Biochemist: How does a helical minibinder cover a beta sheet that mixes greasy side chains with charged ones? That is the problem on bacterial small ribosomal subunit protein bS6.

The target sequence is: MAVVREFETLYIVVPECNEEEQKKVINNLNEAALKAGAEIIKSDVWGKRKLAYLIKKRSEGVYVLLRTKGPAGIPKELDVHIKRTPEILRHLTTTVTKQQLSEEARLRDIANRRAEDARLAAEAAAKREAEAAAEALAADAQAAAEPVIDNQPTEQAVGE

The starting binder, our current lead, is: SREEYRELFREFIALSGPSRESRELAGFFFDLVAEIRRLKAEGRVEEARRLARELRRGFPSLRMGERAEEIEARARASGHERLRALFEELEELQ

Structure prediction before any mutation:
């Protein structure tokens, strides 16, 4: 597949769009990508963030990441669509390299390993807590089994 | 301040070039720097640290970390003091 490439497009949607309007802006861009022959790998809303400087008098905007796979014409077609979309303040499209894909896989493996290590450590801690609780409970049961009614002579004459 | 970001932007563009792609990269980069600084000022240091790591290493999806590292290396080699200080600030958070 010598002509298939992956792309990432990061773009900013104006903050005055409500969720429905924002979804429409995102869907329209996704449709433009599909018409350009793209497969949509992901379309993720990163969230509203402050801008370092004003863009068309906005001080914030909603970041969205679109990842696509397909023919080399995808970036041009997205650029054409975005230029016609006043709700998009800024965009950048980059090509995903094999090196980047390998690094993503490596980082995912590291994150998964760390999550598993944390889960195993939590399980071990919970087991220790359960064992300590069981030992404390057994000790209490043993103490309760001994006669507490020793109002016996051991309170004995403390003549001393 | 906005003036500080304009100067940082100019230094970044001097190293990365005047293309639309370079300007958009710089825009995204400095938006994230501003967010990191805001989180620090609000006492949300762990969130700031996490975002700084994402900016430098955790954004492989956009190659933003790789591109920022290229600019950082050039800034250190060329004496762009404001950018160098900024990259040191980000590194210190880690």
């Amino acid at each position: 597949m010598a002509v298939v490439r992956e792309f990432e497009t990061l773009y900013i949607v104006v903050p005055e769009c409500n969720e429905e309007e924002q979804k429409k802006v995102i869907n329209n861009l996704n449709e433009a990508a599909l018409k350009a022959g793209a497969e949509i790998i992901k379309s993720d809303v990163w969230g509203k963030r402050k801008l370092a400087y004003l863009i068309k008098k906005r001080s914030e905007g909603v970041y969205v990441l679109l990842r696509t796979k397909g023919p080399a014409g995808i970036p041009k077609e997205l650029d054409v669509h975005i230029k016609r979309t006043p709700e998009i303040l800024r965009h950048l499209t980059t090509t995903v390299t094999k090196q980047q894909l390998s690094e993503e896989a490596r980082l995912r493996d590291i994150a998964n390993r760390r999550a598993e290590d944390a889960r195993l450590a939590a399980e071990a801690a919970a087991k220790r807590e359960a064992e300590a609780a069981a030992e404390a409970l057994a000790a209490d049961a043993q103490a309760a089994a001994e006669p507490v009614i020793d109002n016996q002579p051991t309170e004995q004459a403390v003549g001393e | 301040s906005r003036e500080e970001y304009r100067e940082l932007f100019r230094e970044f563009i001097a190293l990365s070039g005047p293309s639309r792609e370079s300007r958009e990269l710089a825009g995204f980069f400095f938006d994230l720097v501003a967010e990191i600084r805001r989180l620090k000022a609000e006492g949300r240091v762990e969130e700031a640290r996490r975002l700084a790591r994402e900016l430098r290493r955790g954004f492989p999806s956009l190659r933003m970390g790789e591109r920022a590292e290229e600019i950082e290396a050039r800034a250190r080699a060329s004496g762009h003091e404001r950018l160098r200080a900024l990259f040191e600030e980000l590194e210190e958070l880690q």

Structural biologist: Every structure and outcome here is computed rather than measured. I label target residues as such; all others belong to the binder.

Biochemist: With Asp31 to Trp and Pro60 to Leu, does binding match, exceed or fall short of the start?

Structural biologist: It is predicted to fall short. Asp31 hydrogen-bonds to target Tyr63 and the target Ala52 backbone. Tryptophan cannot accept such bonds, a plausible cost, but the variant has no reliable placement to inspect.

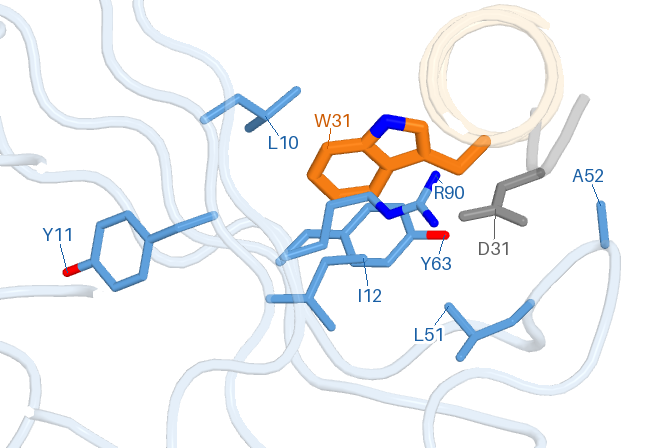
Asp31 to Trp near target Ala52 and Tyr63, with the old side chain gray, the new one orange and target residues blue. Only one of the repeated predictions is pictured each time, with dashes for its possible hydrogen bonds; the discussion ignores those that don't recur across predictions.

Biochemist: Should we expect improvement from Glu24 to Asp and Phe30 to Trp?

Structural biologist: No, expect a decline. Glu24 forms a salt bridge with target Arg90, while Phe30 only grazes target Ala52. The new complex is uncertain, but the shorter acid may lack the reach.

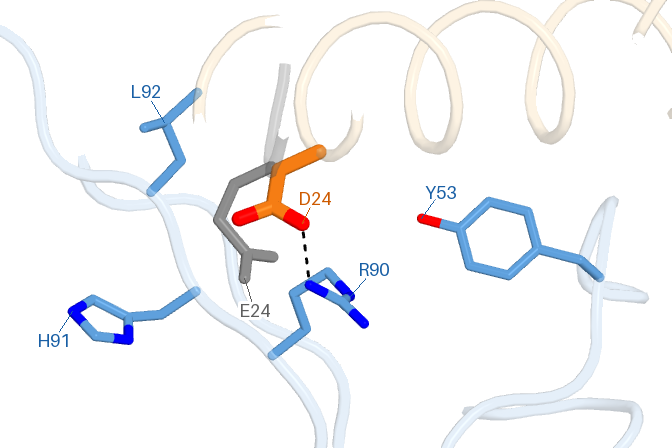
Glu24 to Asp beside target Arg90, His91 and Leu92.

Biochemist: Tell me if Arg2 to Gln with Phe28 to Leu compromises binding.

Structural biologist: Yes, predicted binding is compromised. Arg2 rests against target Tyr53 and Leu54, and Phe28 nestles among target Leu10, Ile12, Tyr63, Arg90, His91 and Leu92. Leucine may underfill that space, though no dependable structure emerges.

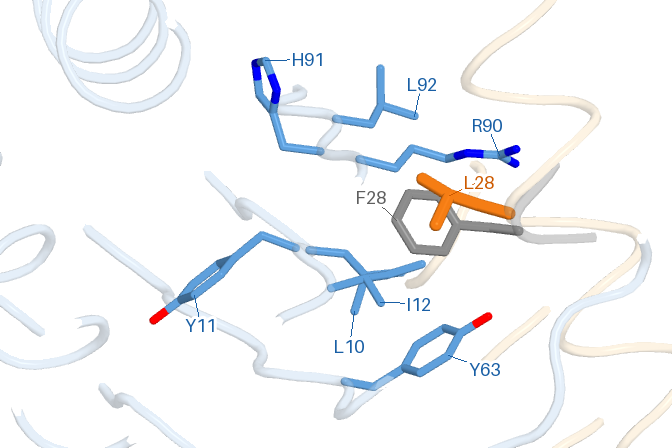
Phe28 to Leu among target Leu10, Ile12 and Tyr63.

Biochemist: Do Phe9 to Tyr and Gly65 to Ala undermine the current lead?

Structural biologist: No, the modelled variant keeps pace, without displacing it. Either ring meets target Tyr53, and position 65 makes no lasting contact. Nearby changes may cancel out: Phe59 gains target Leu10 as Leu62 loses it.

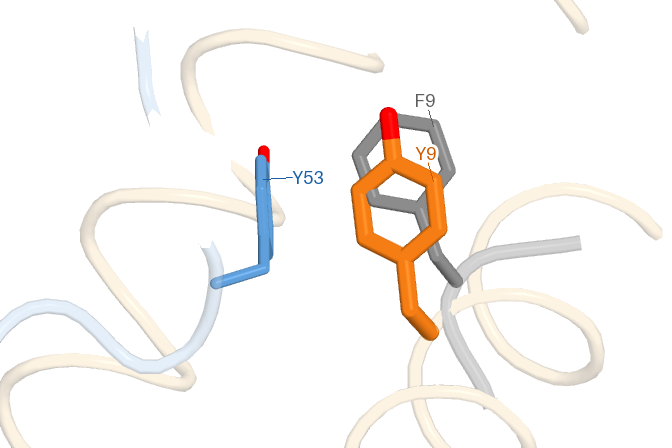
Phe9 to Tyr beside target Tyr53.

Biochemist: Does Ala68 to Arg with Leu86 to Phe retain, exceed or fall short of the current lead's binding?

Structural biologist: It falls short in the prediction. Neither original residue steadily touches the target, and the variant cannot be placed with confidence, so contacts don't explain this step.

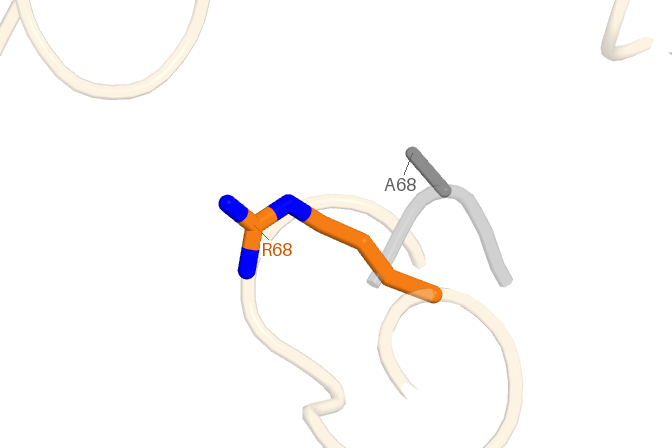
Ala68 to Arg laid onto the earlier pose, with no target residue close enough to draw.

Biochemist: If we introduce Ser16 to Ala and Leu32 to Phe, should the binder improve?

Structural biologist: Yes, improvement is expected, and this becomes the current lead. Leu32 only brushes target Arg49, whereas Phe32 lies against target Trp46, Arg49 and Tyr63. A broad ring plausibly suits those flat side chains. Ala16 has no steady contact but could help by stabilizing its helix.

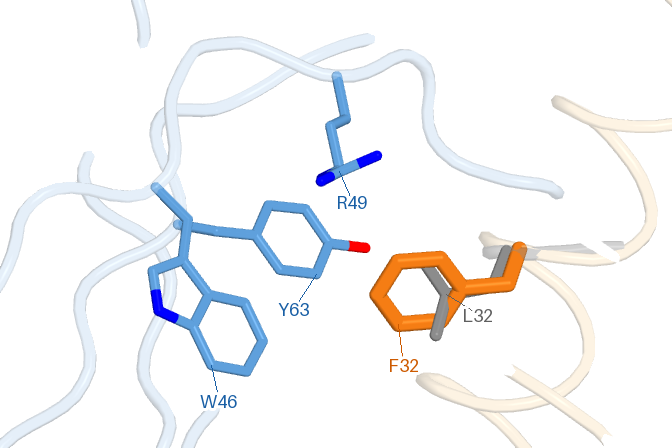
Leu32 to Phe beside target Trp46, Arg49 and Tyr63.

Biochemist: Is binding compromised by Phe32 to Ile with Ser61 to Asp?

Structural biologist: Yes, severely, by prediction, and no clear arrangement survives. The newly gained ring disappears. Ser61 also hydrogen-bonds to target Glu8, which an aspartate would probably repel.

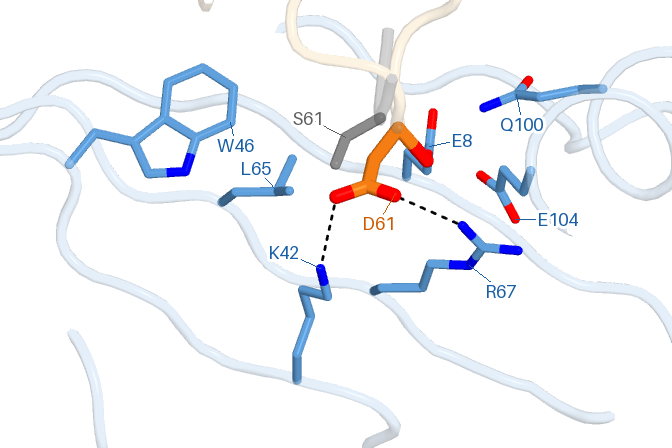
Ser61 to Asp near target Glu8 and Leu65.

Biochemist: Do Phe9 to Asn and Phe28 to Pro undermine what the current lead does well?

Structural biologist: Yes, predicted binding drops sharply, with no trustworthy pose. One ring is removed from target Tyr53 and another from the sheet. Proline, lacking a backbone NH, may also distort the binder's second helix.

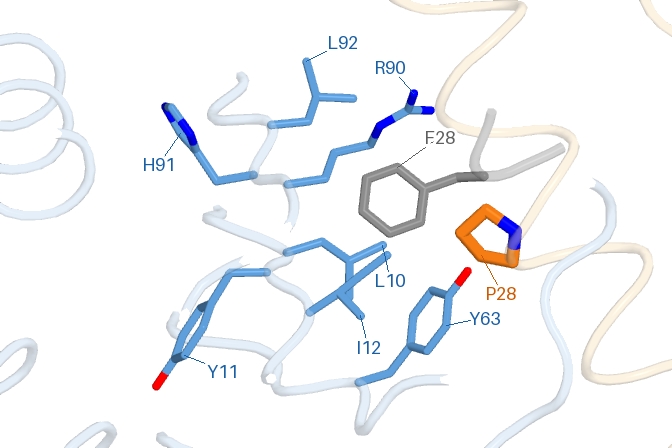
Phe28 to Pro near target Leu10, Ile12 and Leu92.

Biochemist: With Phe9 to Ala and Leu62 to Pro, does binding match, exceed or trail the current lead's?

Structural biologist: Computed binding far exceeds it, so both replacements carry forward. Ala9 still touches target Tyr53. Position 62 gives up target Leu10 and a backbone hydrogen bond to target Glu8, meeting target Gln100 instead. Pro60 trades its bond to that glutamine for packing against target Leu10 and Trp46. Proline at the start of the fourth helix may set the neighboring loop favorably, but neither replacement is isolated.

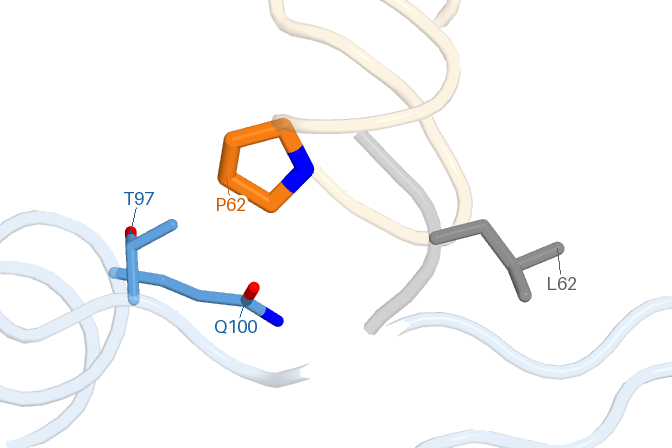
Leu62 to Pro near target Thr97 and Gln100, with the old binder laid onto the new pose.

Biochemist: Should Ala9 to Phe with Met64 to Val improve the binder?

Structural biologist: No, expect a steep decline. Position 9 keeps target Tyr53, but Met64 lies against target Leu92 and Thr94, while valine scarcely reaches the former. The binder shifts, and Arg20 loses its bond to the target His91 backbone. Either the restored bulk or the lost reach could be responsible.

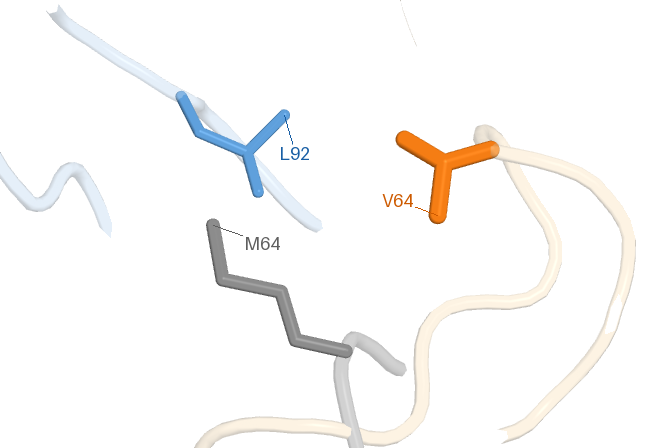
Met64 to Val near target Leu92, with the old binder laid onto the new pose.

Biochemist: Tell me whether Gly27 to His with Phe59 to Lys compromises binding.

Structural biologist: Yes, modelled binding suffers greatly. Gly27 only skims target Tyr53 and Arg90; histidine contacts both and hydrogen-bonds to the tyrosine. However, Lys59 loses the ring's contact with target Trp46, and Ala9 and Met64 lose packing too. Those losses may outweigh the added bond.

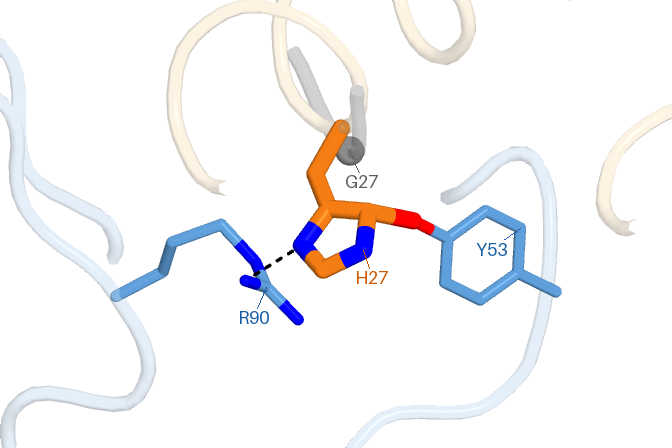
Gly27 to His beside target Tyr53 and Arg90.

Biochemist: Would Leu25 to Val and Arg63 to His undermine the current lead?

Structural biologist: No, the variant is predicted to keep pace, and the current lead stays. Position 25 still meets target Leu92, and position 63 target Thr94, suggesting that neither contact needs the longer side chain.

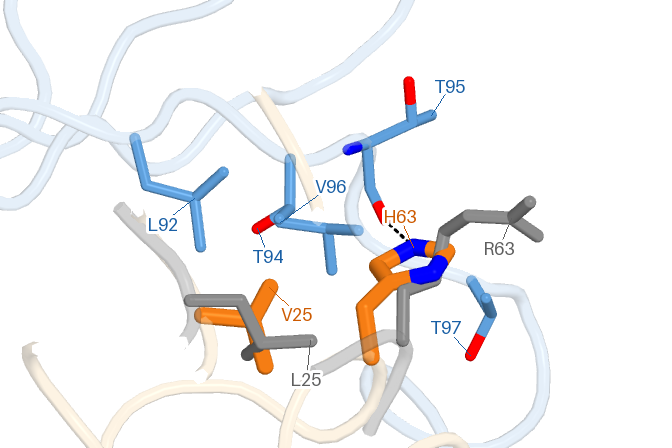
Arg63 to His and Leu25 to Val near target Leu92 and Thr94.

Biochemist: Does Arg2 to Glu with Ala68 to Ile retain, exceed or fall short of the current lead's binding?

Structural biologist: It exceeds it in the prediction and becomes the current lead. Glu2 keeps the packing against target Tyr53 and Leu54 and adds a hydrogen bond to the latter's backbone, fitting a carboxylate's role as an acceptor. Arg20 also gains packing against target His91. Ile68 makes no lasting contact, though it may help indirectly.

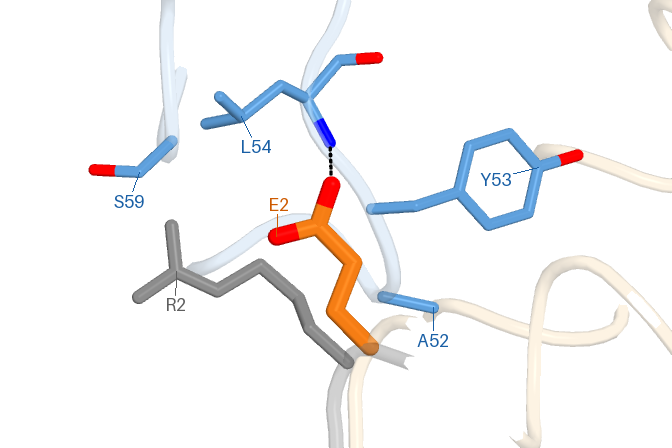
Arg2 to Glu beside target Tyr53 and Leu54.

Biochemist: If we introduce Glu2 to Leu and Glu24 to Asp, should we expect improvement?

Structural biologist: No, expect a large decline. Leu2 preserves the packing but loses that backbone bond. Asp24 still touches target Arg90, but loses the salt bridge and the contacts with target His91 and Leu92. Both steps containing Asp24 fare poorly, suggesting that length matters, though neither isolates it.

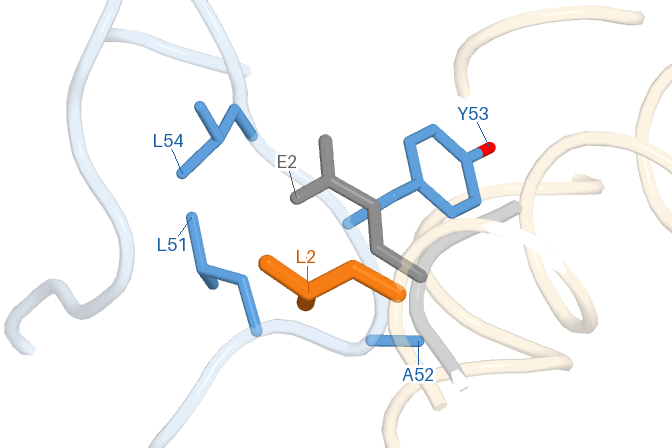
Glu2 to Leu beside target Tyr53 and Leu54.

Biochemist: Do Tyr5 to Val and Phe28 to Ser compromise binding?

Structural biologist: Yes, the predicted loss is large. The binder sits differently, with position 5 leaving target Ala52 and just grazing target Leu92. Ser28 merely brushes target Ala52 and Tyr63, probably being too small and polar to replace the ring's broad packing.

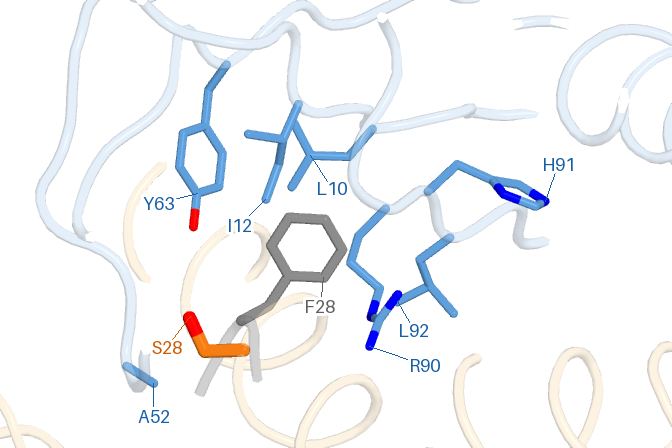
Phe28 to Ser with target Leu10, Ala52 and Tyr63.

Biochemist: Does Phe28 to Asp with Arg38 to Asp undermine the current lead?

Structural biologist: Yes, heavily, and the prediction yields no convincing complex. Arg38 lies against the similarly charged target Lys50, so an acid there seems reasonable. Any benefit is probably overwhelmed by putting a charge where Phe28 covers hydrophobic residues.

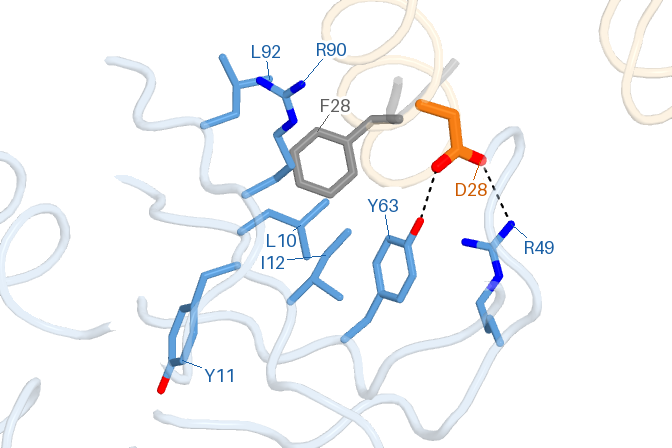
Phe28 to Asp near target Leu10, Ile12 and Leu92.

Biochemist: With Glu21 to Tyr and Gly27 to Val, does binding hold, rise or fall short?

Structural biologist: It is predicted to fall far short. Glu21 touches target Leu92, and the Gly27 backbone hydrogen-bonds to target Arg90. Extra bulk may obstruct that close approach, though the variant's placement is unresolved.

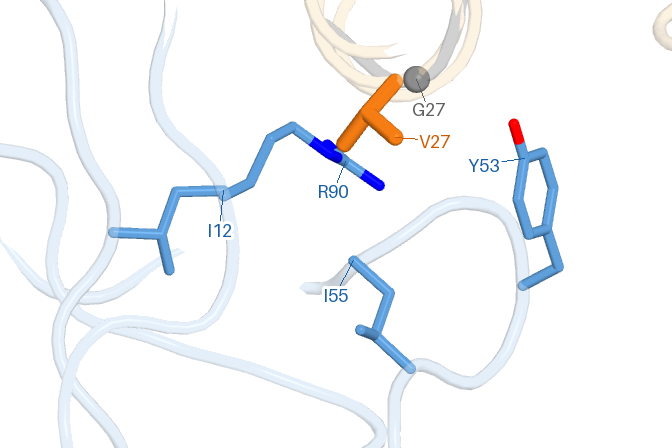
Gly27 to Val laid onto the earlier pose, near target Tyr53 and Arg90.

Biochemist: Which design comes out best overall?

Structural biologist: The one combining Arg2 to Glu, Phe9 to Ala, Ser16 to Ala, Leu32 to Phe, Leu62 to Pro and Ala68 to Ile. Its predicted binding is far better than the start's, with a confidently modelled interface.

Its sequence is: SEEEYRELAREFIALAGPSRESRELAGFFFDFVAEIRRLKAEGRVEEARRLARELRRGFPSPRMGERIEEIEARARASGHERLRALFEELEELQ

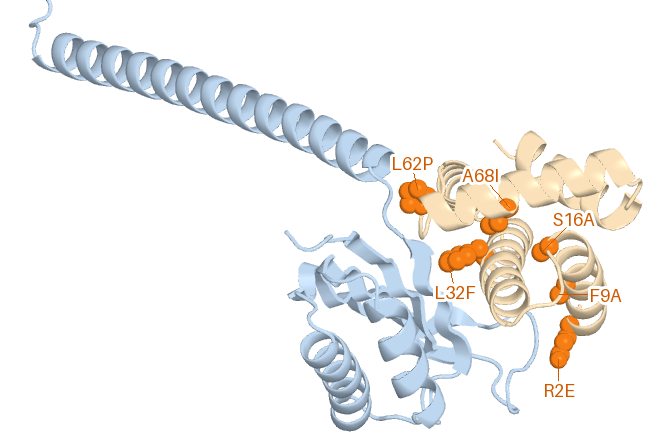
The final complex, with the target pale blue, the binder pale orange and side chains that differ from the start as orange spheres.

Biochemist: So what does this target want from a binder?

Structural biologist: The predictions favor an aromatic center: Phe28 over the sheet, Phe32 against target Arg49 and Tyr63, and Phe59 against target Trp46. Around it they favor polar partners, with Glu24 reaching target Arg90, Asp31 bonding to target Ala52 and Tyr63, Arg20 pairing with target Asp79, and Glu2 meeting the target Leu54 backbone. They also favor small residues at 9 and 27, proline at 62 and a long nonpolar side chain at 64, while 25 and 63 allow some latitude.

They disfavor removing those central rings, shortening Glu24, crowding positions 27 or 31, and placing an acid beside target Glu8. Because the replacements come in pairs, each individual preference remains an inference.